Target, DUF1858 domain-containing protein: MKITKDMTLGEVMEKYPETVYVFMKHGLRCFGCFIAMMETIEQGAKAHGIDLESLLKELNEVVEGKK

Starting nanobody, numbered sequentially rather than by an antibody scheme: QVQLVESGGGLVQAGDSLRLSCAASGRIDSSYQSGWFRQALGKEREFVAVIIARNDNTYYTDSVKGRFTISRDNAKNTVYLQMNSLKPEDTAVYYCARWLVSRDPYTGELIFEDYWGQGTQVTVSS

Predicted structure:
């Protein structure tokens, strides 16, 4: 898996800009909040009541699924 | 001086089309990501569409898939949103955004730059 629960939202968006779509779809607002950019995926999922496994699967599908 | 200038909004009837434009100036160039967001009265700003700088891949929120198309013209430093088959629920202020996430070469810290237009109103009557 390219994206793991311990990566921050900022790290993921730096490496894989396409993930902004997934974060915004789940209600993780990445813009205008510097603190949100420093949260791990696990922290963001917990804070927003998002299923972590489903989020990671979708994130990894976006970055791996262009075939 | 960085500026984002949106145009193309207006009042239309359900089923009509509109094309939004967003021209960027200053240090924003084709390496910055481009996207469209919207905010309906009394709601939070929501994602509409993004086009990825490195490969032009596009992604859309579910409610606009098949109706809206994001595109860009790098020579004009302009991003577009073609909105077809408009519905009353598409009524909102539409914002273009450009952003870049990068690392400071001295500190290694993430730098997040985001720039927003002033917004253009799209109103779709039934």
């Amino acid at each position: 898996m390219k994206i793991t629960k311990d990566m921050t939202l900022g790290e993921v968006m730096e490496k894989y800009p396409e993930t902004v779509y997934v974060f915004m779809k789940h209600g993780l607002r990445c813009f205008g909040c510097f603190i949100a950019m420093m949260e791990t995926i696990e922290q963001g999922a917990k804070a927003h009541g998002i299923d972590l496994e489903s989020l990671l699967k979708e994130l990894n599908e976006v970055v791996e699924g262009k075939k | 001086q960085v500026q984002l200038v949106e145009s193309g909004g207006g009042l239309v009837q359900a089923g009509d089309s509109l094309r939004l434009s967003c021209a960027a100036s200053g240090r924003i160039d084709s390496s910055y990501q481009s996207g469209w967001f919207r905010q309906a009265l009394g709601k939070e700003r929501e994602f509409v569409a993004v086009i990825i700088a490195r490969n032009d891949n596009t992604y859309y929120t579910d409610s606009v898939k098949g109706r809206f198309t994001i595109s860009r013209d790098n020579a004009k430093n302009t991003v577009y949103l073609q909105m077809n088959s408009l519905k009353p629920e598409d009524t909102a202020v539409y914002y273009c955004a450009r952003w870049l996430v990068s690392r400071d070469p001295y500190t290694g810290e993430l730098i997040f730059e985001d720039y927003w237009g002033q917004g253009t109103q799209v109103t779709v009557s039934s």

All structures and binding outcomes here come from computer prediction, not measurement.

## Design 1

Q: With the starting nanobody as the reference, what do V101->K and S102->H in CDR3 do?

A: They are predicted to be very damaging. In the reference, V101 rests against target M13 and E14, while S102 only grazes E14. The mutant cannot be placed reliably on the target, so there are no new contacts to explain the loss.

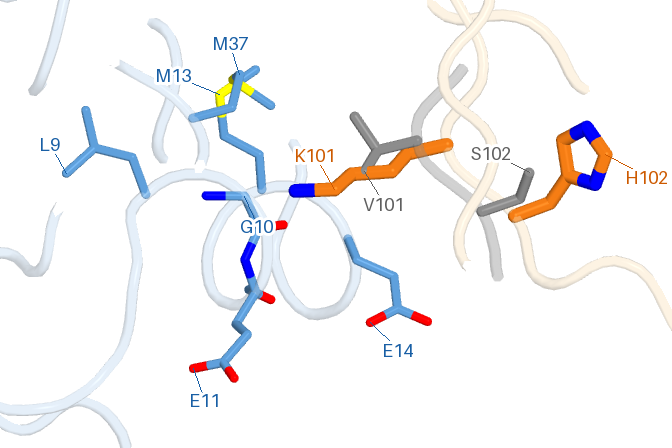
V101->K and S102->H are overlaid near target M13 and E14, with old side chains gray, new ones orange and target residues blue. Dashes in these pictures mark polar contacts in a single prediction; the description keeps to bonds found in a majority of the models.

## Design 2

Q: How does Y59->R in CDR2 fare with D114->Y in CDR3?

A: This design is a poorer predicted binder. Y59 lies against target E18 and Y21, whereas arginine keeps only Y21. At binder position 114, tyrosine retains target F31 and adds G32, but that extra contact brings no net benefit to the pair.

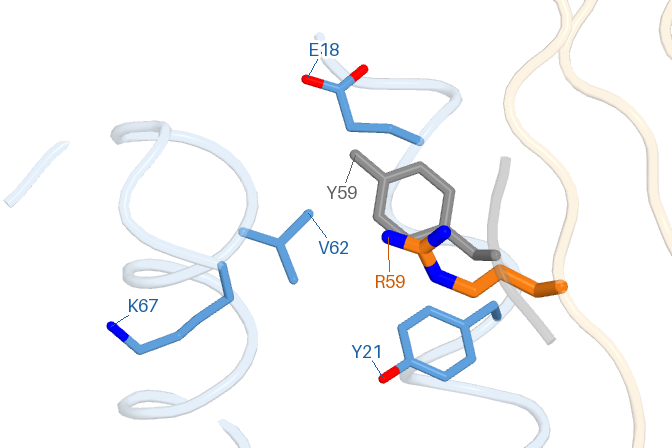
Y59->R is shown with target E18, Y21 and K67.

## Design 3

Q: What follows from Y59->D in CDR2 and L110->F in CDR3?

A: The pair is predicted to boost binding greatly, and this design becomes the reference. D59 still touches target Y21, now hydrogen bonds to it, and forms a salt bridge with target K67, despite the nearby negative charge of target E58. F110 keeps target G10 and E14 while trading E11 for M37.

The whole binder also shifts. Its F47 moves from target M24 to K25, V50 reaches target Y21, and N57 hydrogen bonds to the target K67 backbone, while Q33 leaves target P17 and F37 leaves target F31. The polar bonds of D59 are a plausible source of the gain, but neither mutation is tested alone.

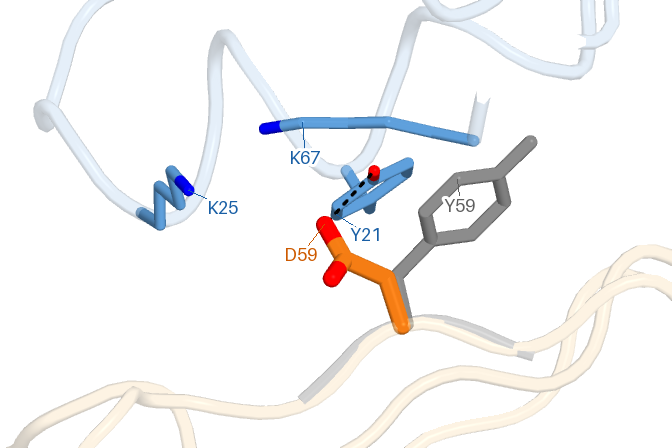
Y59->D is overlaid beside target Y21, K25 and K67.

## Design 4

Q: What happens when CDR3 takes W99->K and F110->Y?

A: The predicted effect is strongly negative. W99 covers target V20, Y21 and M24, and F110 meets target G10, E14 and M37. No dependable binding arrangement emerges for the mutant. Lysine probably suits the nonpolar patch less well than tryptophan, though the added hydroxyl at 110 may also matter.

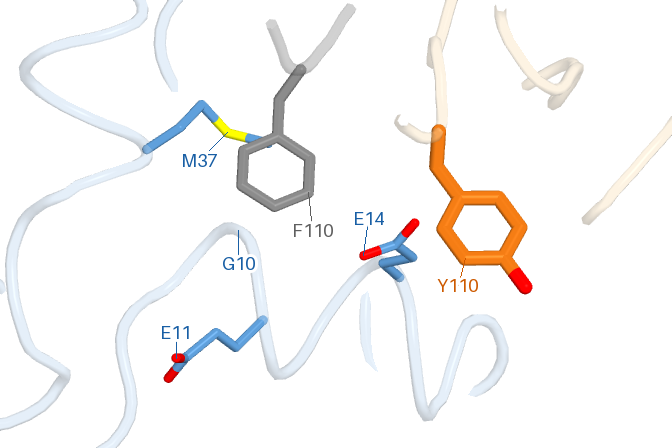
F110->Y is overlaid near target G10, E14 and M37.

## Design 5

Q: What is the effect of R54->V in CDR2 with W99->S in CDR3?

A: These mutations are predicted to diminish binding sharply. Valine cannot form the salt bridge that R54 makes with target E18, and serine is probably too small to replace tryptophan over target V20, Y21 and M24. The mutant's placement is uncertain, so this reasoning rests on the old contacts.

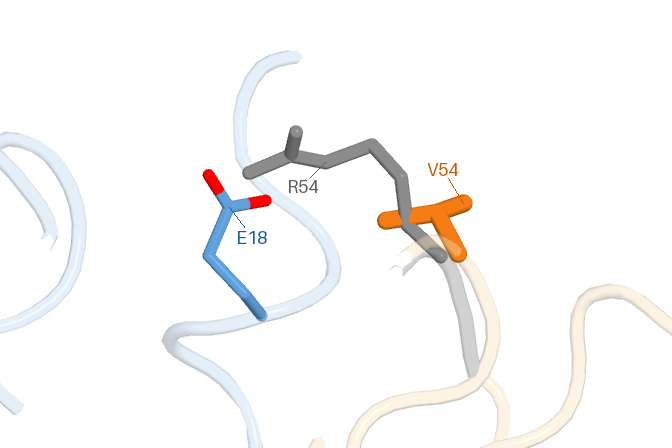
R54->V is overlaid next to target E18.

## Design 6

Q: How do R54->E in CDR2 and F110->L in CDR3 compare with the reference?

A: They give a better predicted binder, and both carry forward into the new reference. E54 gives up the salt bridge with target E18 and only brushes P17 and E18. The restored L110 touches target G10, E14 and M37, just as phenylalanine does, and binder W116 loses target M24. These contacts do not explain the improvement.

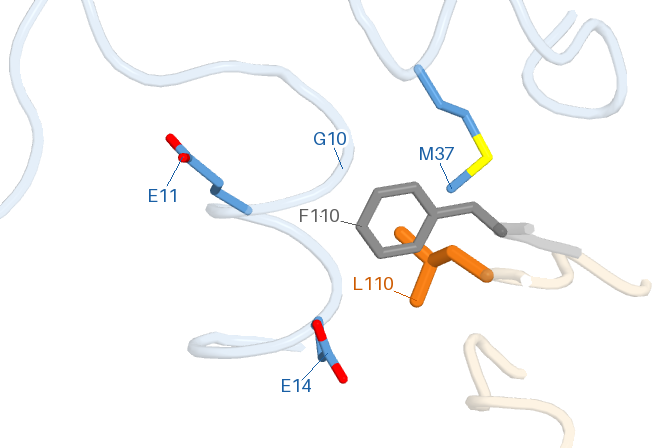
F110->L is shown with target G10, E14 and M37.

## Design 7

Q: What comes of V50->F in CDR2 together with R103->T in CDR3?

A: The combination is predicted to be highly damaging. In the reference, V50 sits against target Y21 and R103 forms a salt bridge with target E14. Threonine removes that charge pairing, and phenylalanine may crowd Y21, but there is no trustworthy model of the mutant complex to check.

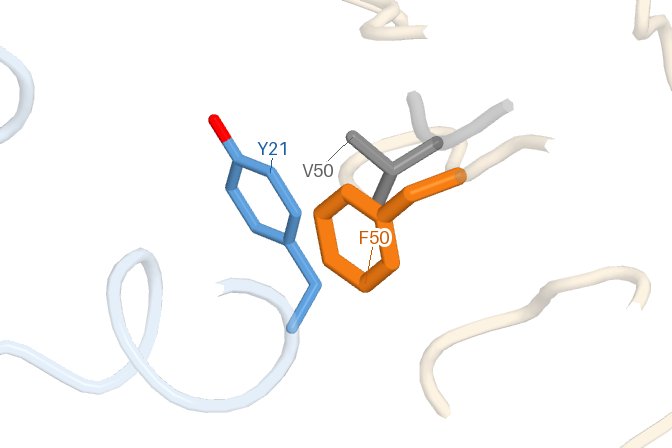
V50->F appears beside target Y21.

## Design 8

Q: What if CDR2 takes D59->T and CDR3 takes L110->V?

A: The result is a much poorer predicted binder. In the reference, D59 hydrogen bonds to target Y21 and forms salt bridges with both K25 and K67. Threonine touches Y21 but makes none of these bonds. V110 keeps leucine's target partners and binder W116 regains target M24, so the lost polar bonds seem the likelier cause.

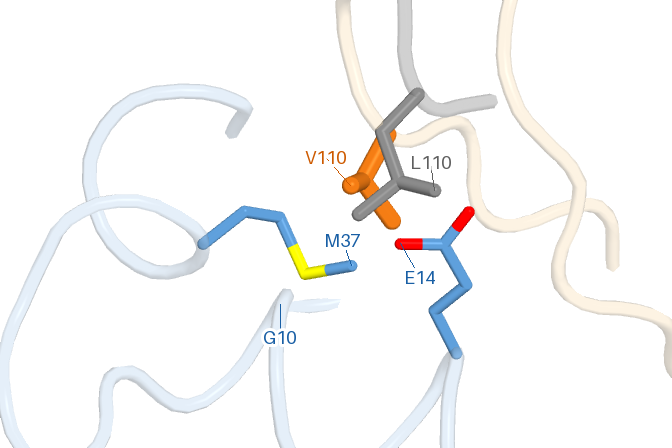
L110->V is shown against target G10, E14 and M37.

## Design 9

Q: How does the binder respond to V50->R in CDR2 and F112->L in CDR3?

A: Predicted binding is greatly diminished. R50 stays against target Y21 and adds a hydrogen bond to it. Binder position 112, however, exchanges target M24, F31 and M37 for V20 and R29, and binder I52 loses target Y21. Leaving that hydrophobic cluster may outweigh the new bond and several contacts gained elsewhere.

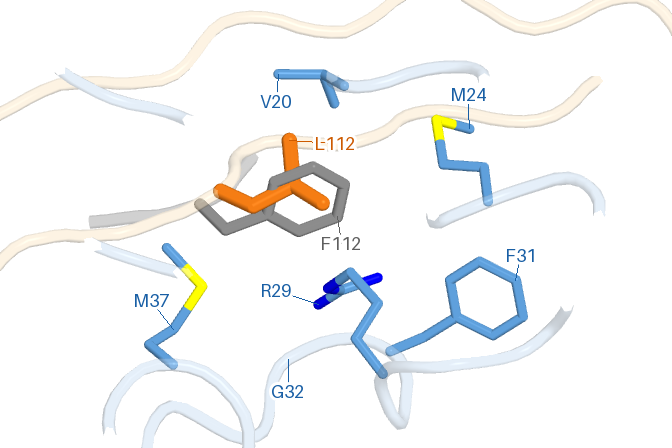
F112->L is shown among target V20, M24, R29, F31 and M37.

## Design 10

Q: What do Q33->I in CDR1 and F112->R in CDR3 bring?

A: Their predicted effect is severely negative. Q33 only skims target P17 and E18, whereas F112 nestles among target M24, F31 and M37. A charged arginine is probably a poor match for those nonpolar side chains, although the mutant has no reliable placement to confirm this.

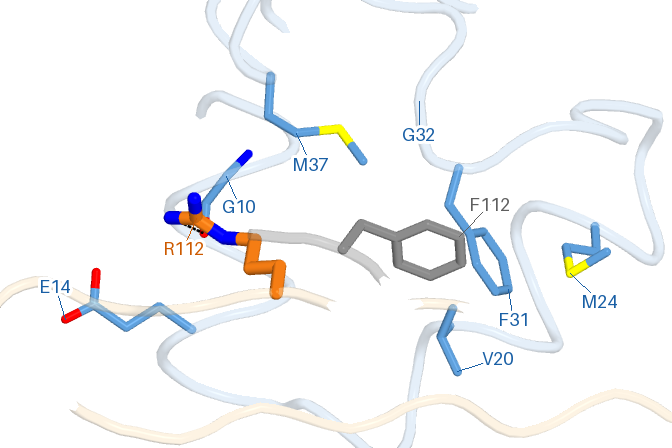
F112->R appears with target M24, F31 and M37.

## Design 11

Q: How do V101->N and L110->K, both in CDR3, affect binding?

A: They are predicted to be very damaging. N101 keeps valine's contact with target M13 and adds a hydrogen bond to its backbone. K110 forms a salt bridge with target E14 in place of leucine's packing against G10, E14 and M37, and binder F112 loses target M24. The new polar bonds apparently cannot replace the lost packing.

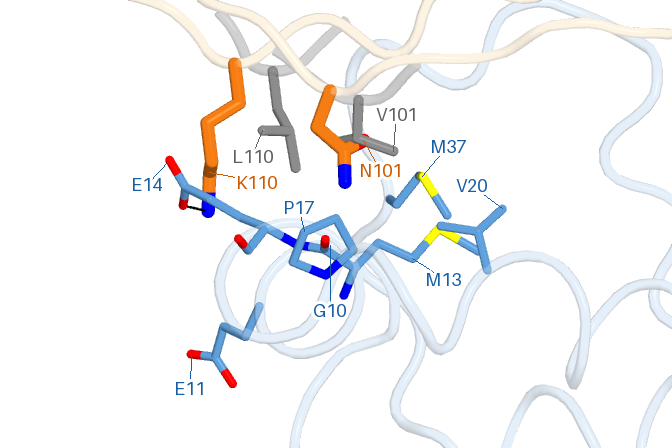
L110->K and V101->N are shown with target G10, M13, E14 and M37.

## Design 12

Q: What results from V101->L and R103->F in CDR3?

A: This is a far poorer predicted binder. L101 keeps target M13 and reaches V20, but F103 loses the salt bridge with target E14 and finds no lasting partner. Binder I52, W99 and F112 lose target E18, V20 and M24 respectively, while binder W116 gains M24. The missing charge pair is a likely contributor.

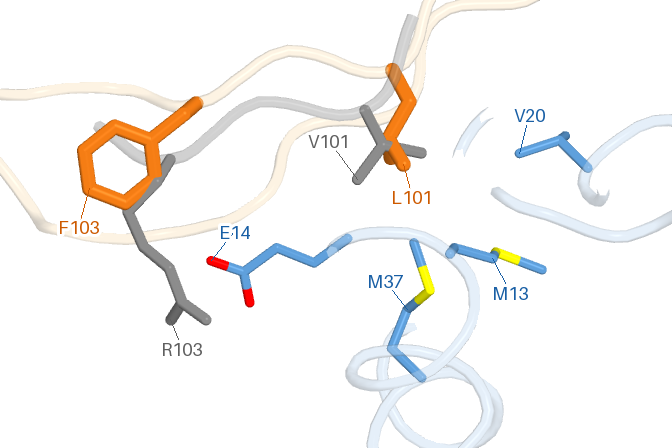
V101->L and R103->F appear near target M13, E14 and V20.

## Design 13

Q: Where do the CDR3 mutations W99->M and F112->Y lead?

A: They are predicted to diminish binding substantially. M99 holds target Y21 and M24 but loses V20. Y112 keeps target M37 and picks up V20 at the expense of M24 and F31. Binder Q33 gains hydrogen bonds to the backbone of target P17 and E18, which seem unable to offset the altered hydrophobic fit.

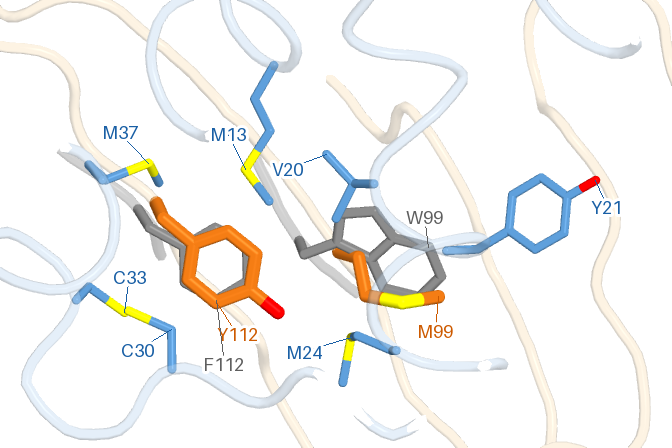
F112->Y and W99->M are shown with target V20, Y21, M24 and M37.

## Design 14

Q: What about E54->D in CDR2 with F112->W in CDR3?

A: The predicted effect is negative. Binder position 54 goes from a faint touch on target P17 and E18 to no consistent contact. W112 retains target F31 but swaps M24 and M37 for M13 and V20. This suggests that ring size and shape matter here as well as aromatic character.

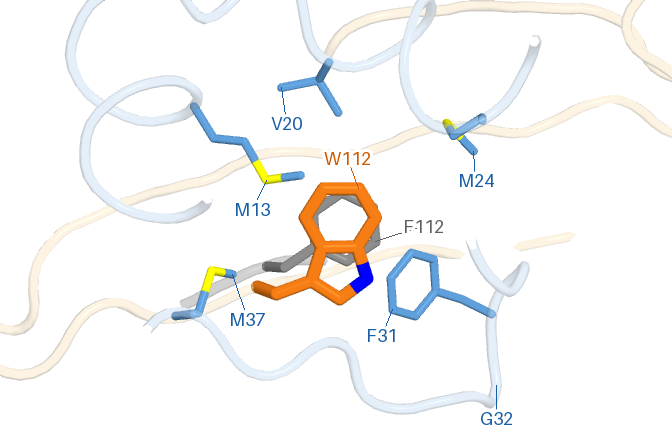
F112->W is shown among target M13, V20, M24, F31 and M37.

## Design 15

Q: How do E54->Y and D59->E in CDR2 fare?

A: Together they are predicted to be highly damaging. Y54 gains a hydrogen bond to target E18. E59 still touches target Y21 but loses the hydrogen bond to it and the salt bridges with K25 and K67. Glutamate has the same charge as aspartate, so its extra methylene may put the carboxylate out of position.

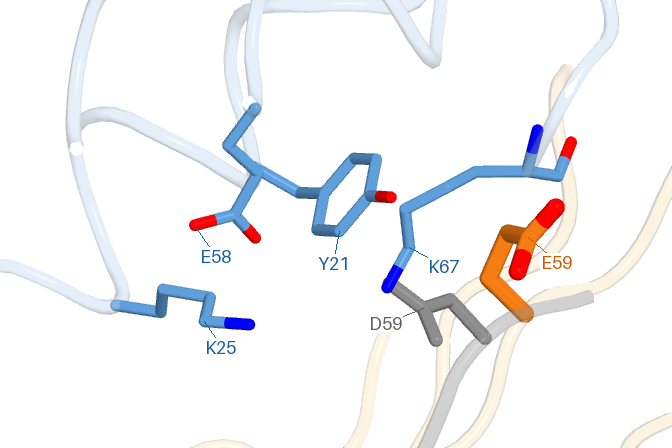
D59->E appears with target Y21, K25, E58 and K67.

## Design 16

Q: What happens with D59->P in CDR2 and F112->Y in CDR3?

A: A much poorer predicted binder results. Proline stays against target Y21, but its side chain can neither hydrogen bond nor pair with the target lysines. Y112 keeps target F31 and M37 while losing M24. Elsewhere, binder I52 leaves target Y21 and binder E109 meets target F34. Either mutation could account for the decline.

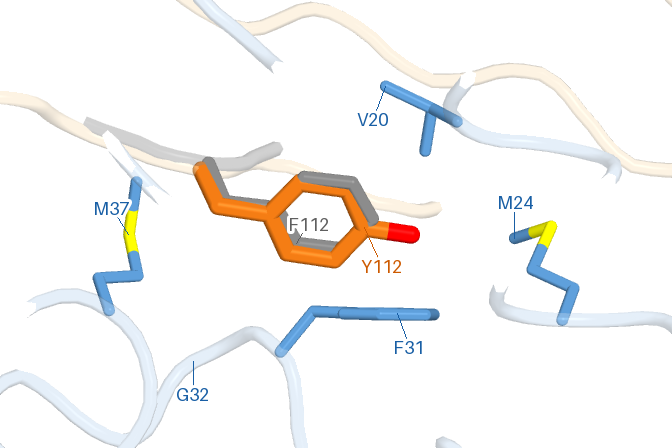
F112->Y is shown beside target M24, F31 and M37.

## Design 17

Q: What does pairing V101->L with F112->L in CDR3 do?

A: It is predicted to diminish binding. L101 extends from target M13 to E14 and M37. L112 keeps target F31 and gains V20 but gives up M24 and M37, and binder D59 loses its salt bridge with target K25. The wider reach at 101 may only partly compensate for the missing ring at 112.

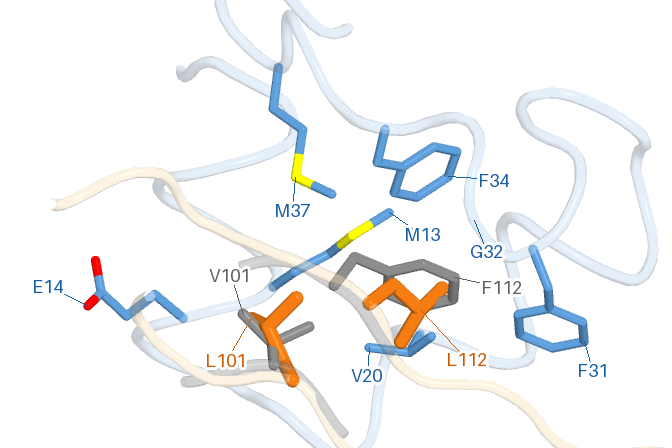
F112->L and V101->L appear with target M13, E14, V20, F31 and M37.

## Design 18

Q: How does CDR3 respond to W99->R and V101->I?

A: The predicted effect is strongly negative. W99 lies across target V20, Y21 and M24, and V101 touches target M13, but the mutant complex is too uncertain to give new contacts. A charge on the nonpolar patch seems more disruptive than isoleucine's extra carbon, though the two are not separated.

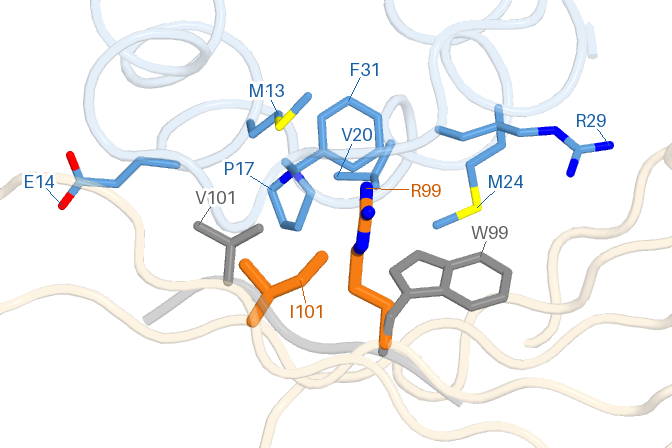
W99->R and V101->I are overlaid near target M13, V20 and M24.

## Design 19

Q: What is the outcome of N57->R and D59->E in CDR2?

A: The pair is predicted to be damaging. Where N57 scarcely reaches target K67, arginine lies against it and hydrogen bonds to its backbone. E59 touches target Y21 and K67 but lacks aspartate's hydrogen bond and salt bridges. As in design 15, the longer acid appears to fit this site less well.

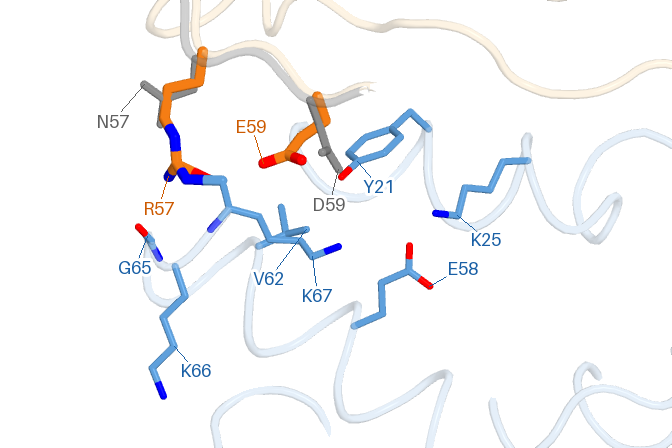
D59->E and N57->R are shown with target Y21, K25 and K67.

## The overall best design

Design 6 is the best predicted binder: QVQLVESGGGLVQAGDSLRLSCAASGRIDSSYQSGWFRQALGKEREFVAVIIAENDNTDYTDSVKGRFTISRDNAKNTVYLQMNSLKPEDTAVYYCARWLVSRDPYTGELIFEDYWGQGTQVTVSS

It differs from the start by R54->E and Y59->D, with position 110 back at leucine. Its predicted binding is far better than the starting nanobody's, and its interface is modelled with confidence.

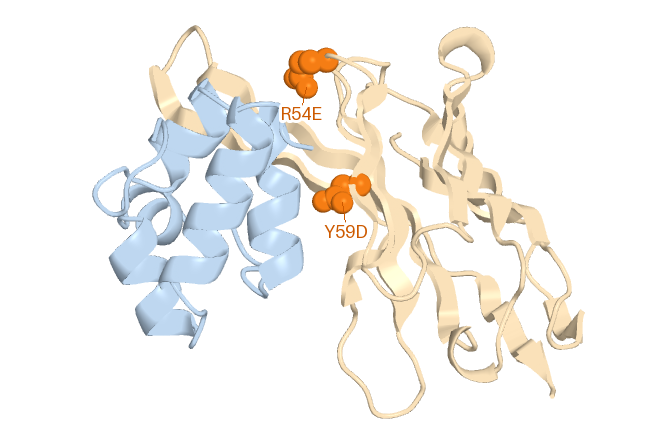
The whole final complex shows the target in pale blue and the binder in pale orange, with the side chains changed by R54->E and Y59->D as orange spheres.

## What this target wants

The predictions favor aspartate at binder position 59, where a short acid can hydrogen bond to target Y21 and pair with K25 and K67. In CDR3 they favor tryptophan at 99 over target V20, Y21 and M24, and phenylalanine at 112 against target M24, F31 and M37. Beside these, compact V101 meets target M13, aliphatic L110 covers target G10, E14 and M37, and positive R103 pairs with target E14. Binder F47, V50 and I52 add nonpolar packing around target Y21, while framework F37 touches target M24 and the binder's R45 backbone hydrogen bonds to target R29. Binder position 54 does not appear to need its salt bridge.

The predictions disfavor designs that put charges at the nonpolar positions 50, 99, 101, 110 or 112, remove the charge at 103, or replace D59, W99 or F112, even with close relatives such as glutamate at 59 or tyrosine at 112. Because the mutations come in pairs, each of these preferences is an inference.